How do you grip a protein surface where greasy side chains lie right beside charged ones? That is the problem posed by this site on a glycosyl transferase family 1 domain-containing protein from rosids. A binder has to cover leucines, isoleucines and aromatic rings while leaving the neighbouring arginines with water or a polar partner.

The target sequence: MGYSPNDLVIAIVGSEFLYRGLWLEHSLILRALRPLFPDNLVESEPNFHIKIMLLSRDSTSNYSVAVEAIALNLNYPRGVVKHVTVSDDVDSVLRTADVVIYGSFLEEQSFPEILTKAMCLEKLVIAPDLSNIRKYVDDRVNGYLFPKEIY

The starting design, a 70-residue minibinder with three helices: MRRIFIYLKVFAEAYSELIEKYKPVYEKAEEGDDEEVEEALKEVDPDMVEAYREMRRKMREAAEEEEEEQ

Computed backbone of the complex, before any changes:
């Protein structure tokens, strides 16, 4: 994946919706993460390199273009945000990540498979405080739950 | 305890606030009229309107290029 050992790699995963809902979910996550990237990162934290992978199952070129436009408009440093299309080899992509953010706020019937894989790989999981997720993610023990009202 | 947990707590609080704020936008995004989405976005978070417009423009241009190649 082209990351260095000093990189902190955040993988952003979400609902399996088409790009219409997925772009909004991903754009809000990027907006919320932006304050972590100060303009003079090298001087203040010279060895602290945060990289973001946005994972989706969208194989069209349209979503990569959307991600690039959103990151550019939010003034992310060049090379920080990357869209990664996931098909059959999600495990190799998840192994690259240090942190996995599950950004879906829609109540699911079952625990998301992507979170099961991330926890099996011992990744730090950040997910909404939903009933189906709360059963398996213990806040501040094996993950971090953010509050969210269920739609 | 790594400093990253402090950063992720700040993220989680900000993201939760944005999700609540954006409920009307999500409703319009599910139904598909781009103009209705933009109008909802202007009400909720005008700072994101330009990002949305640029995203839609670039996606439209990419789709048109693919059609011309066929």
């Amino acid at each position: 994946m082209g990351y260095s050992p000093n990189d902190l790699v955040i993988a952003i995963v979400g609902s399996e919706f088409l790009y219409r809902g997925l772009w909004l979910e991903h754009s809000l996550i990027l907006r919320a993460l932006r304050p972590l990237f100060p303009d003079n990162l090298v001087e203040s934290e010279p060895n602290f390199h945060i990289k973001i992978m946005l994972l989706s199952r969208d194989s069209t070129s349209n979503y990569s273009v959307a991600v690039e436009a959103i990151a550019l408009n939010l003034n992310y440093p060049r090379g920080v945000v990357k869209h990664v299309t996931v098909s059959d080899d999600v495990d190799s992509v998840l192994r690259t990540a240090d942190v996995v953010i599950y950004g879906s706020f829609l109540e699911e019937q079952s625990f998301p498979e992507i979170l099961t894989k991330a926890m099996c790989l011992e990744k730090l999981v950040i997910a909404p405080d939903l009933s189906n997720i709360r059963k398996y993610v213990d806040d501040r023990v094996n993950g971090y739950l953010f509050p969210k009202e269920i739609y | 305890m790594r400093r990253i947990f402090i950063y992720l707590k700040v993220f989680a609080e900000a993201y939760s606030e944005l999700i609540e704020k954006y409920k009307p936008v999500y409703e319009k995004a599910e139904e598909g009229d781009d103009e209705e989405v933009e109008e909802a976005l202007k009400e909720v978070d005008p700072d994101m309107v330009e990002a949305y417009r640029e995203m839609r423009r670039k996606m439209r241009e990419a789709a048109e290029e693919e059609e011309e190649e066929q």

All structures and binding effects here are computed estimates, and it would take experiments to confirm them. Each trial alters the running best, which at first is the starting design.

The first trial changes F to L at position 11. This ring on the binder's first helix sits among target residues I29, A32, L33 and I101. Is the result a better binder, a worse one, or equivalent?

Prediction: A worse binder, so F11 stays. The leucine keeps the target's L33 but otherwise shifts to P35 and L36, and the binder's A12 and A14 lose contacts too. The smaller side chain probably cannot fill the hollow that the ring occupies.

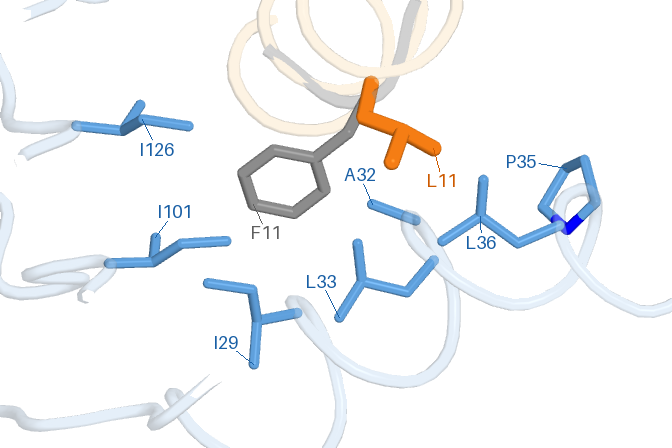
F to L at position 11, with the old side chain in gray, the new one in orange, and target residues including I29, L33 and I101 in blue. Here and below, any dashes link polar atoms that lie close in one sampled model; the discussion ignores those that don't recur across predictions.

The binder's D34, on the second helix, forms a salt bridge with the target's R20. Would you expect D to N at position 34 to destabilise the complex?

Prediction: No, stability likely stays the same, and the change is not kept. Asparagine finds no lasting partner, which suggests that the bridge adds little here, as is common for charge pairs exposed to water.

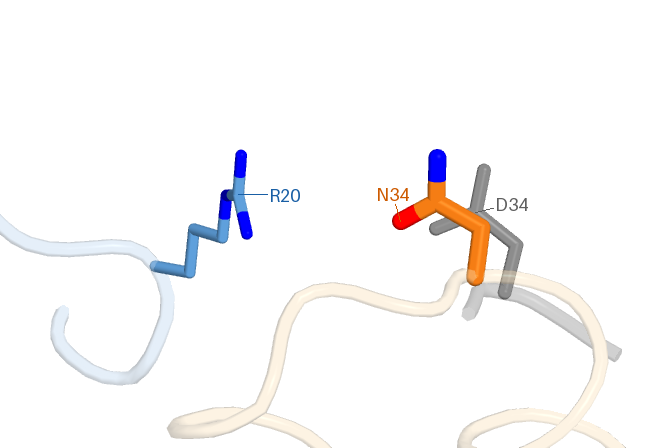
D to N at position 34, beside the target's R20.

Near the start of the first helix, R2 has no consistent contact with the target. Is the interaction likely to be reinforced by R to V at position 2?

Prediction: No, it is likely left as is. Valine does not engage the target either, and the running best stands.

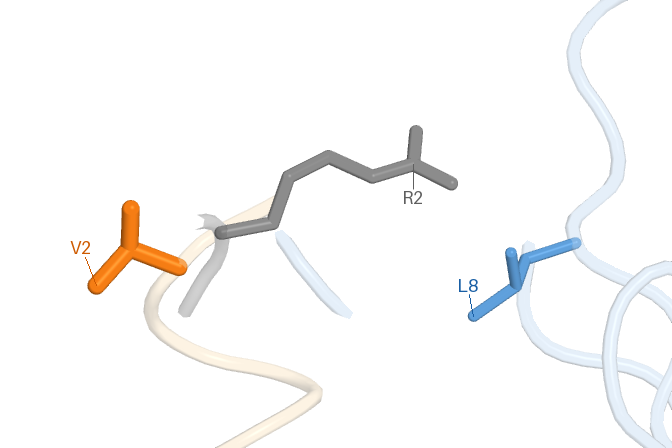
R to V at position 2, with the target's L8.

Further along that helix, K23 rests against the target's Y151. What does K to R at position 23 do to affinity?

Prediction: No discernible effect is expected, so K23 remains. Arginine preserves the charge but only grazes Y151, a contact that seems to matter little.

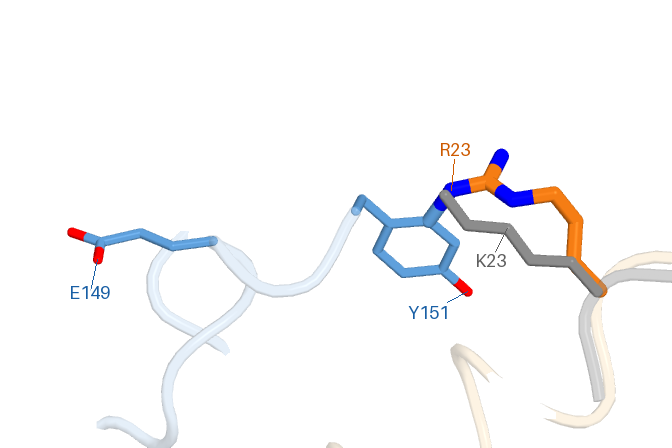
K to R at position 23, near target residues E149 and Y151.

The binder's Y26, also on the first helix, lies against target residues L24, L28 and F105 and hydrogen bonds to the backbone of E25. Consider Y to F at position 26: better, worse, or equivalent?

Prediction: Equivalent, and the running best is unchanged. Phenylalanine gives up the hydrogen bond but keeps the same hydrophobic neighbours, so the ring appears to matter more than its hydroxyl.

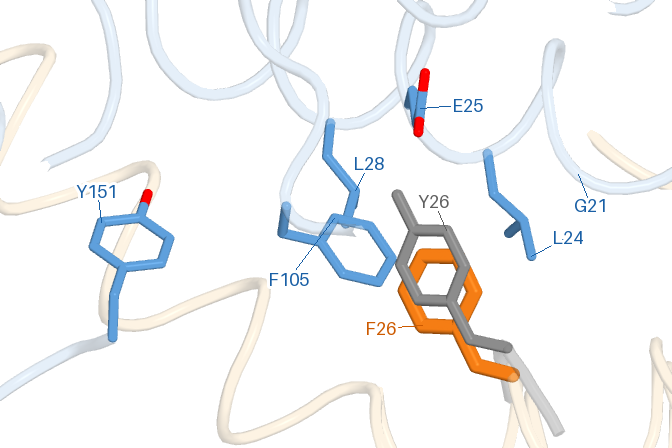
Y to F at position 26, among target residues L24, E25, L28 and F105.

The next trial pairs I to P at position 19 with K to E at position 58. I19, on the first helix, touches the target's F105, while K58, on the third, touches the target's V65. Would you expect the pair to destabilise the complex?

Prediction: Yes, the complex is likely destabilised, and both changes are dropped. The binder cannot be placed reliably, so there are no new contacts to read. Proline is a plausible culprit because it interrupts a helix's backbone hydrogen bonds, but the charge reversal may also contribute.

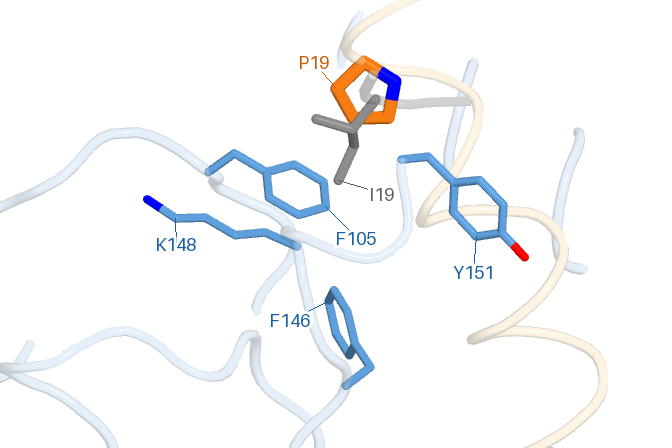
I to P at position 19, with target residues F105, F146 and Y151.

The binder's I4 meets the target's L8, and Y52 on its third helix leans on the target's W23. Are I to T at position 4 and Y to I at position 52 likely to reinforce the interaction?

Prediction: No, it is likely left as is, and neither is kept. Threonine just brushes the target's L8, while isoleucine still reaches W23. At this stage, a different hydrophobic side chain seems adequate at position 52.

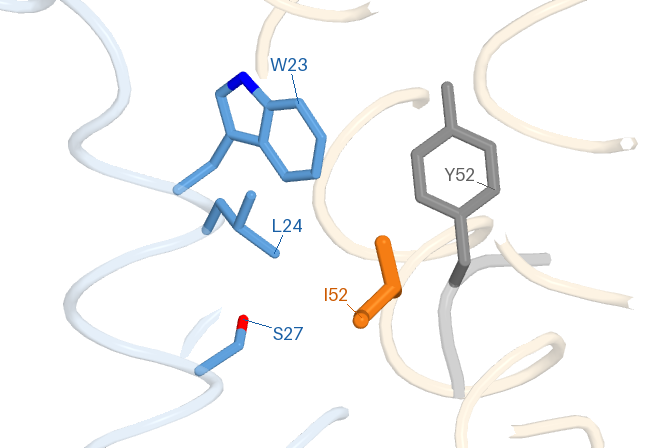
Y to I at position 52, near target residues W23, L24 and S27.

Now I to V at position 19 comes with Y to F at position 26. Both old residues touch the target's F105, and the tyrosine also meets its L24, L28 and E25 backbone. How does affinity respond?

Prediction: Computed affinity increases, and this becomes the running best. V19 stays on the target's F105, which the binder's Y15 now reaches too, while F26 settles against target residues L24, E25 and L28. Since the phenylalanine alone is neutral, the gain probably depends on the shorter valine, by itself or through joint repacking.

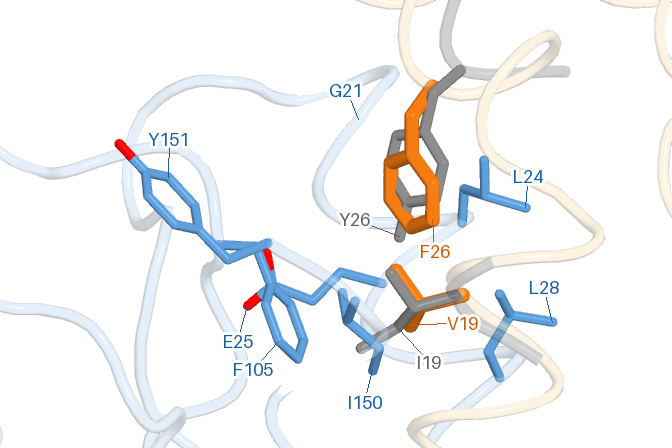
I to V at position 19 and Y to F at position 26, with target residues L24, E25, L28 and F105.

In this running best, Y22 on the first helix covers the target's L24 and L28 and hydrogen bonds to its R31. Does Y to N at position 22 make a better, worse, or equivalent binder?

Prediction: A far better binder, and the change is carried forward. Asparagine retains only the L28 contact. Elsewhere, the binder's M55 gains the target's A69, and I4 leaves the target's L8. These contacts do not explain so large a gain, though removing a bulky ring might let the helices seat more comfortably.

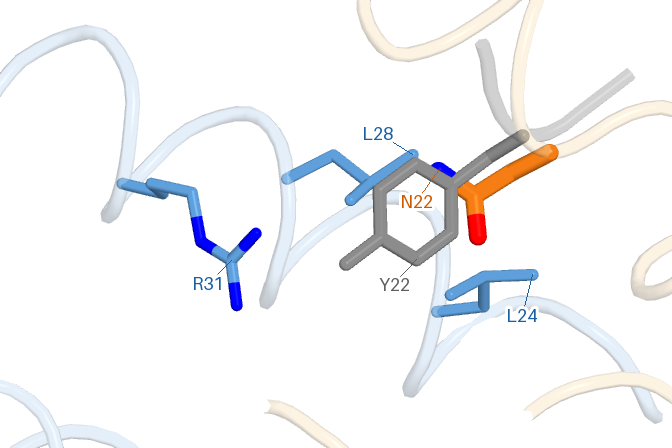
Y to N at position 22, beside target residues L24, L28 and R31.

Late in the third helix, A63 is only just within reach of the target's N62. Would A to S at position 63 destabilise the complex?

Prediction: No, stability likely stays the same, so A63 remains. Serine hydrogen bonds to N62, but that may merely replace bonds both groups make with water.

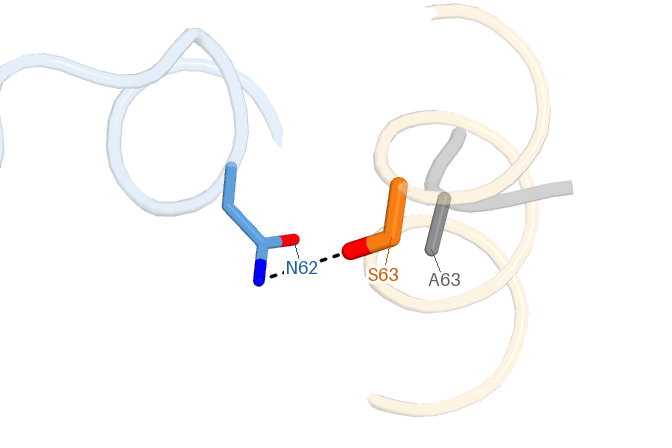
A to S at position 63, next to the target's N62.

At the far end of the first helix, A29 makes a backbone hydrogen bond to the target's R20. Is A to L at position 29 likely to reinforce the interaction?

Prediction: Yes, it is likely reinforced, and L29 joins the running best. Leucine keeps the backbone bond and nestles against target residues R20, G21 and L24, plausibly covering surface that alanine leaves open. R20 also gains a hydrogen bond from the binder's Y52 and regains its salt bridge with D34, while the binder's M48 moves from the target's R31 to W23.

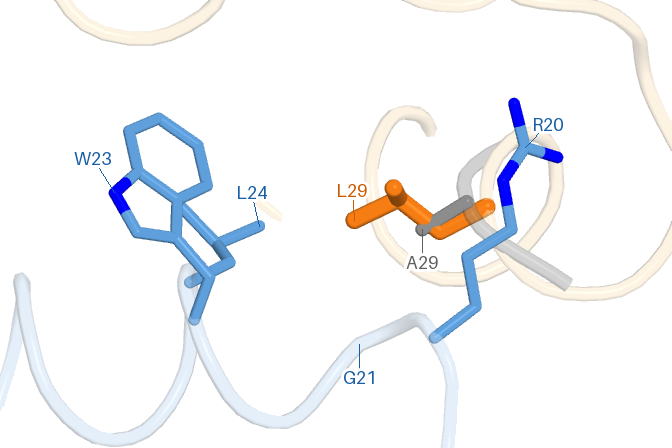
A to L at position 29, with target residues R20, G21, W23 and L24.

M48, on the third helix, now rests on the target's W23. What is the effect of M to H at position 48 on affinity?

Prediction: Modelled affinity falls sharply, and M48 stays. No reliable bound arrangement emerges. A rigid, more polar histidine may be a poor substitute for a flexible chain that can mould itself to tryptophan.

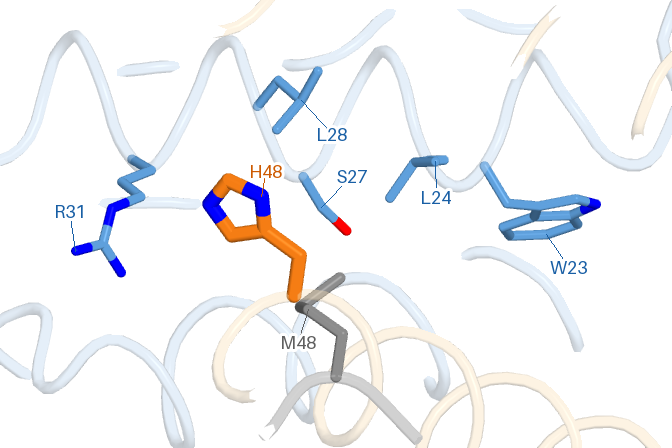
M to H at position 48, with target residues W23, S27 and R31.

Nearby on the same helix, E50 makes no persistent contact with the target. Weigh up E to R at position 50: better, worse, or equivalent?

Prediction: A far worse binder, so the change is dropped. Arginine finds no partner either, but the binder's M48 loses the target's W23, and Y52 loses its bond to the target's R20. The effect looks indirect, perhaps because reversing the charge disturbs how the third helix sits.

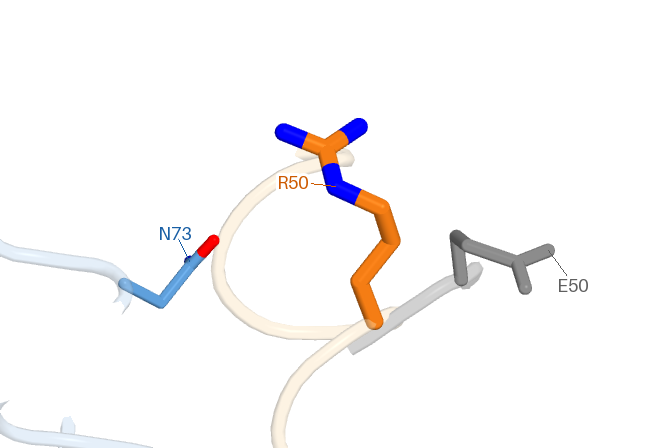
E to R at position 50, with the target's N73.

The binder's Y52 now engages both R20 and W23 on the target, while A63 skims the target's N62. Would you expect Y to A at position 52, together with A to Q at position 63, to destabilise the complex?

Prediction: Yes, it is likely destabilised, and neither change is kept. Alanine still touches W23 but loses the bond to R20, while glutamine hydrogen bonds to N62. Losing the tyrosine is a reasonable suspect, although this trial cannot separate the two changes.

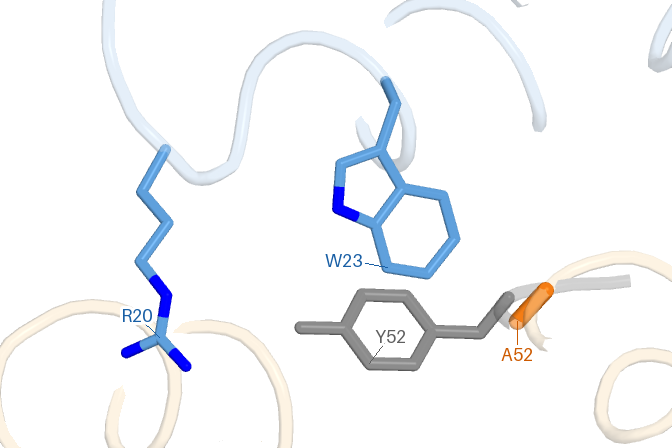
Y to A at position 52, beside target residues R20 and W23.

F5, early in the first helix, lies on the target's L124, whereas the binder's E50 has no regular partner. Are F to S at position 5 and E to R at position 50 likely to reinforce the interaction?

Prediction: No, it is likely undermined, and the running best stands. Neither new residue holds on to the target, and the binder's M48 and Y52 again lose their respective links to the target's W23 and R20. The arginine is very damaging alone, so this result cannot be pinned on the serine.

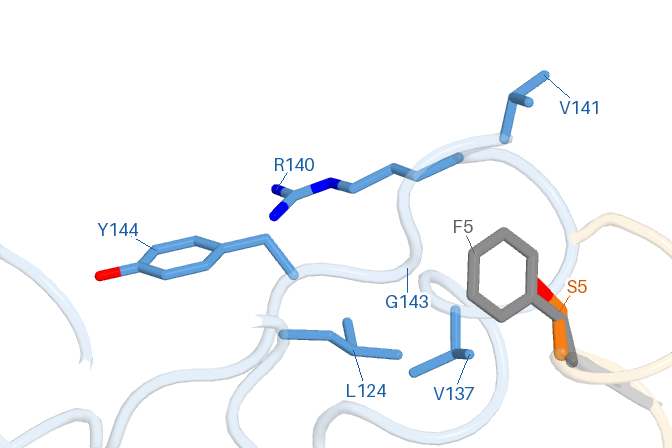
F to S at position 5, with target residues including L124 and Y144.

On the third helix, E54 hydrogen bonds to the target's N73. How does E to A at position 54 affect affinity?

Prediction: Affinity is expected to decrease, so E54 stays. Alanine makes no lasting contact, and the binder's Y52, K58 and M59 let go of target residues R20, V65 and Y63, respectively. The glutamate may help keep this helix aligned.

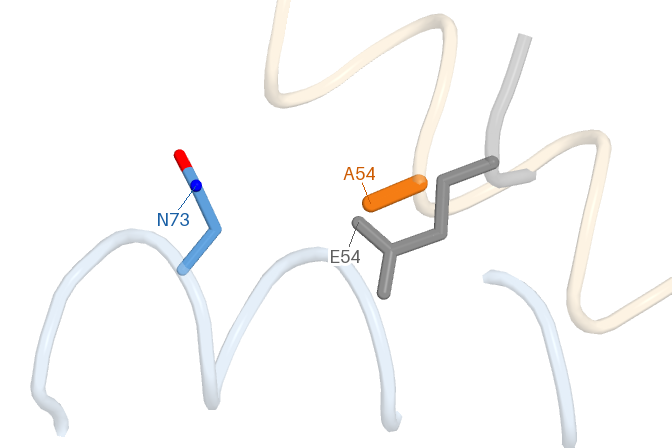
E to A at position 54, next to the target's N73.

The binder's Y52 offers a hydrogen bond to the target's R20 and a ring to its W23. Is Y to F at position 52, which removes only the hydroxyl, better, worse, or equivalent?

Prediction: A far worse binder, and Y52 is retained. Phenylalanine leaves both partners and only grazes the target's S27 and L28, while the binder's L29 loses its backbone bond to R20. The hydroxyl probably helps organise this corner. Isoleucine may be tolerated in the earlier paired trial because the tyrosine has no bond to R20 in the starting design, but the contacts leave unclear why phenylalanine fares worse than the alanine pair.

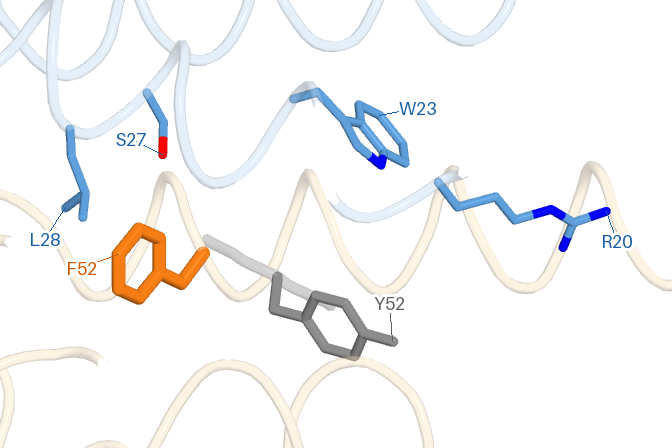
Y to F at position 52, among target residues R20, W23, S27 and L28.

The overall best design carries I to V at position 19, Y to N at position 22, Y to F at position 26 and A to L at position 29. It is predicted to bind far better than the start, with a confidently modelled interface.

Its sequence: MRRIFIYLKVFAEAYSELVEKNKPVFEKLEEGDDEEVEEALKEVDPDMVEAYREMRRKMREAAEEEEEEQ

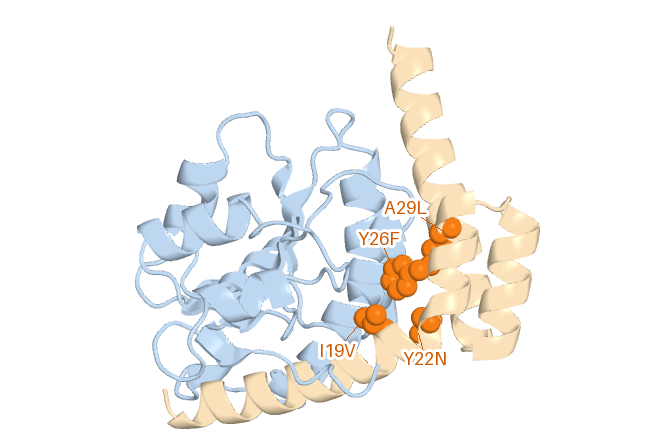
The whole final complex, with the target in pale blue, the binder in pale orange, and side chains that differ from the start as orange spheres.

So what does this target want? Along the binder's first helix, the predictions favor a largely hydrophobic face with carefully sized side chains. That means phenylalanine at 11 for the hollow around the target's I29 and I101, valine at 19 paired with phenylalanine at 26, and leucine at 29 against the target's R20 and L24. Position 22 does much better with a small, polar asparagine than with tyrosine. The binder's Y15 is also well embedded, though no trial tests it.

On the third helix, the predictions favor methionine at 48 against the target's W23, tyrosine at 52 linking its W23 and R20, and glutamate at 54 facing its N73. They argue against leucine at 11, histidine at 48, alanine at 54, and removing the hydroxyl at 52 once it bonds to R20. Proline within the first helix is suspect too, and arginine at 50 is best avoided even though it has no steady contact with the target.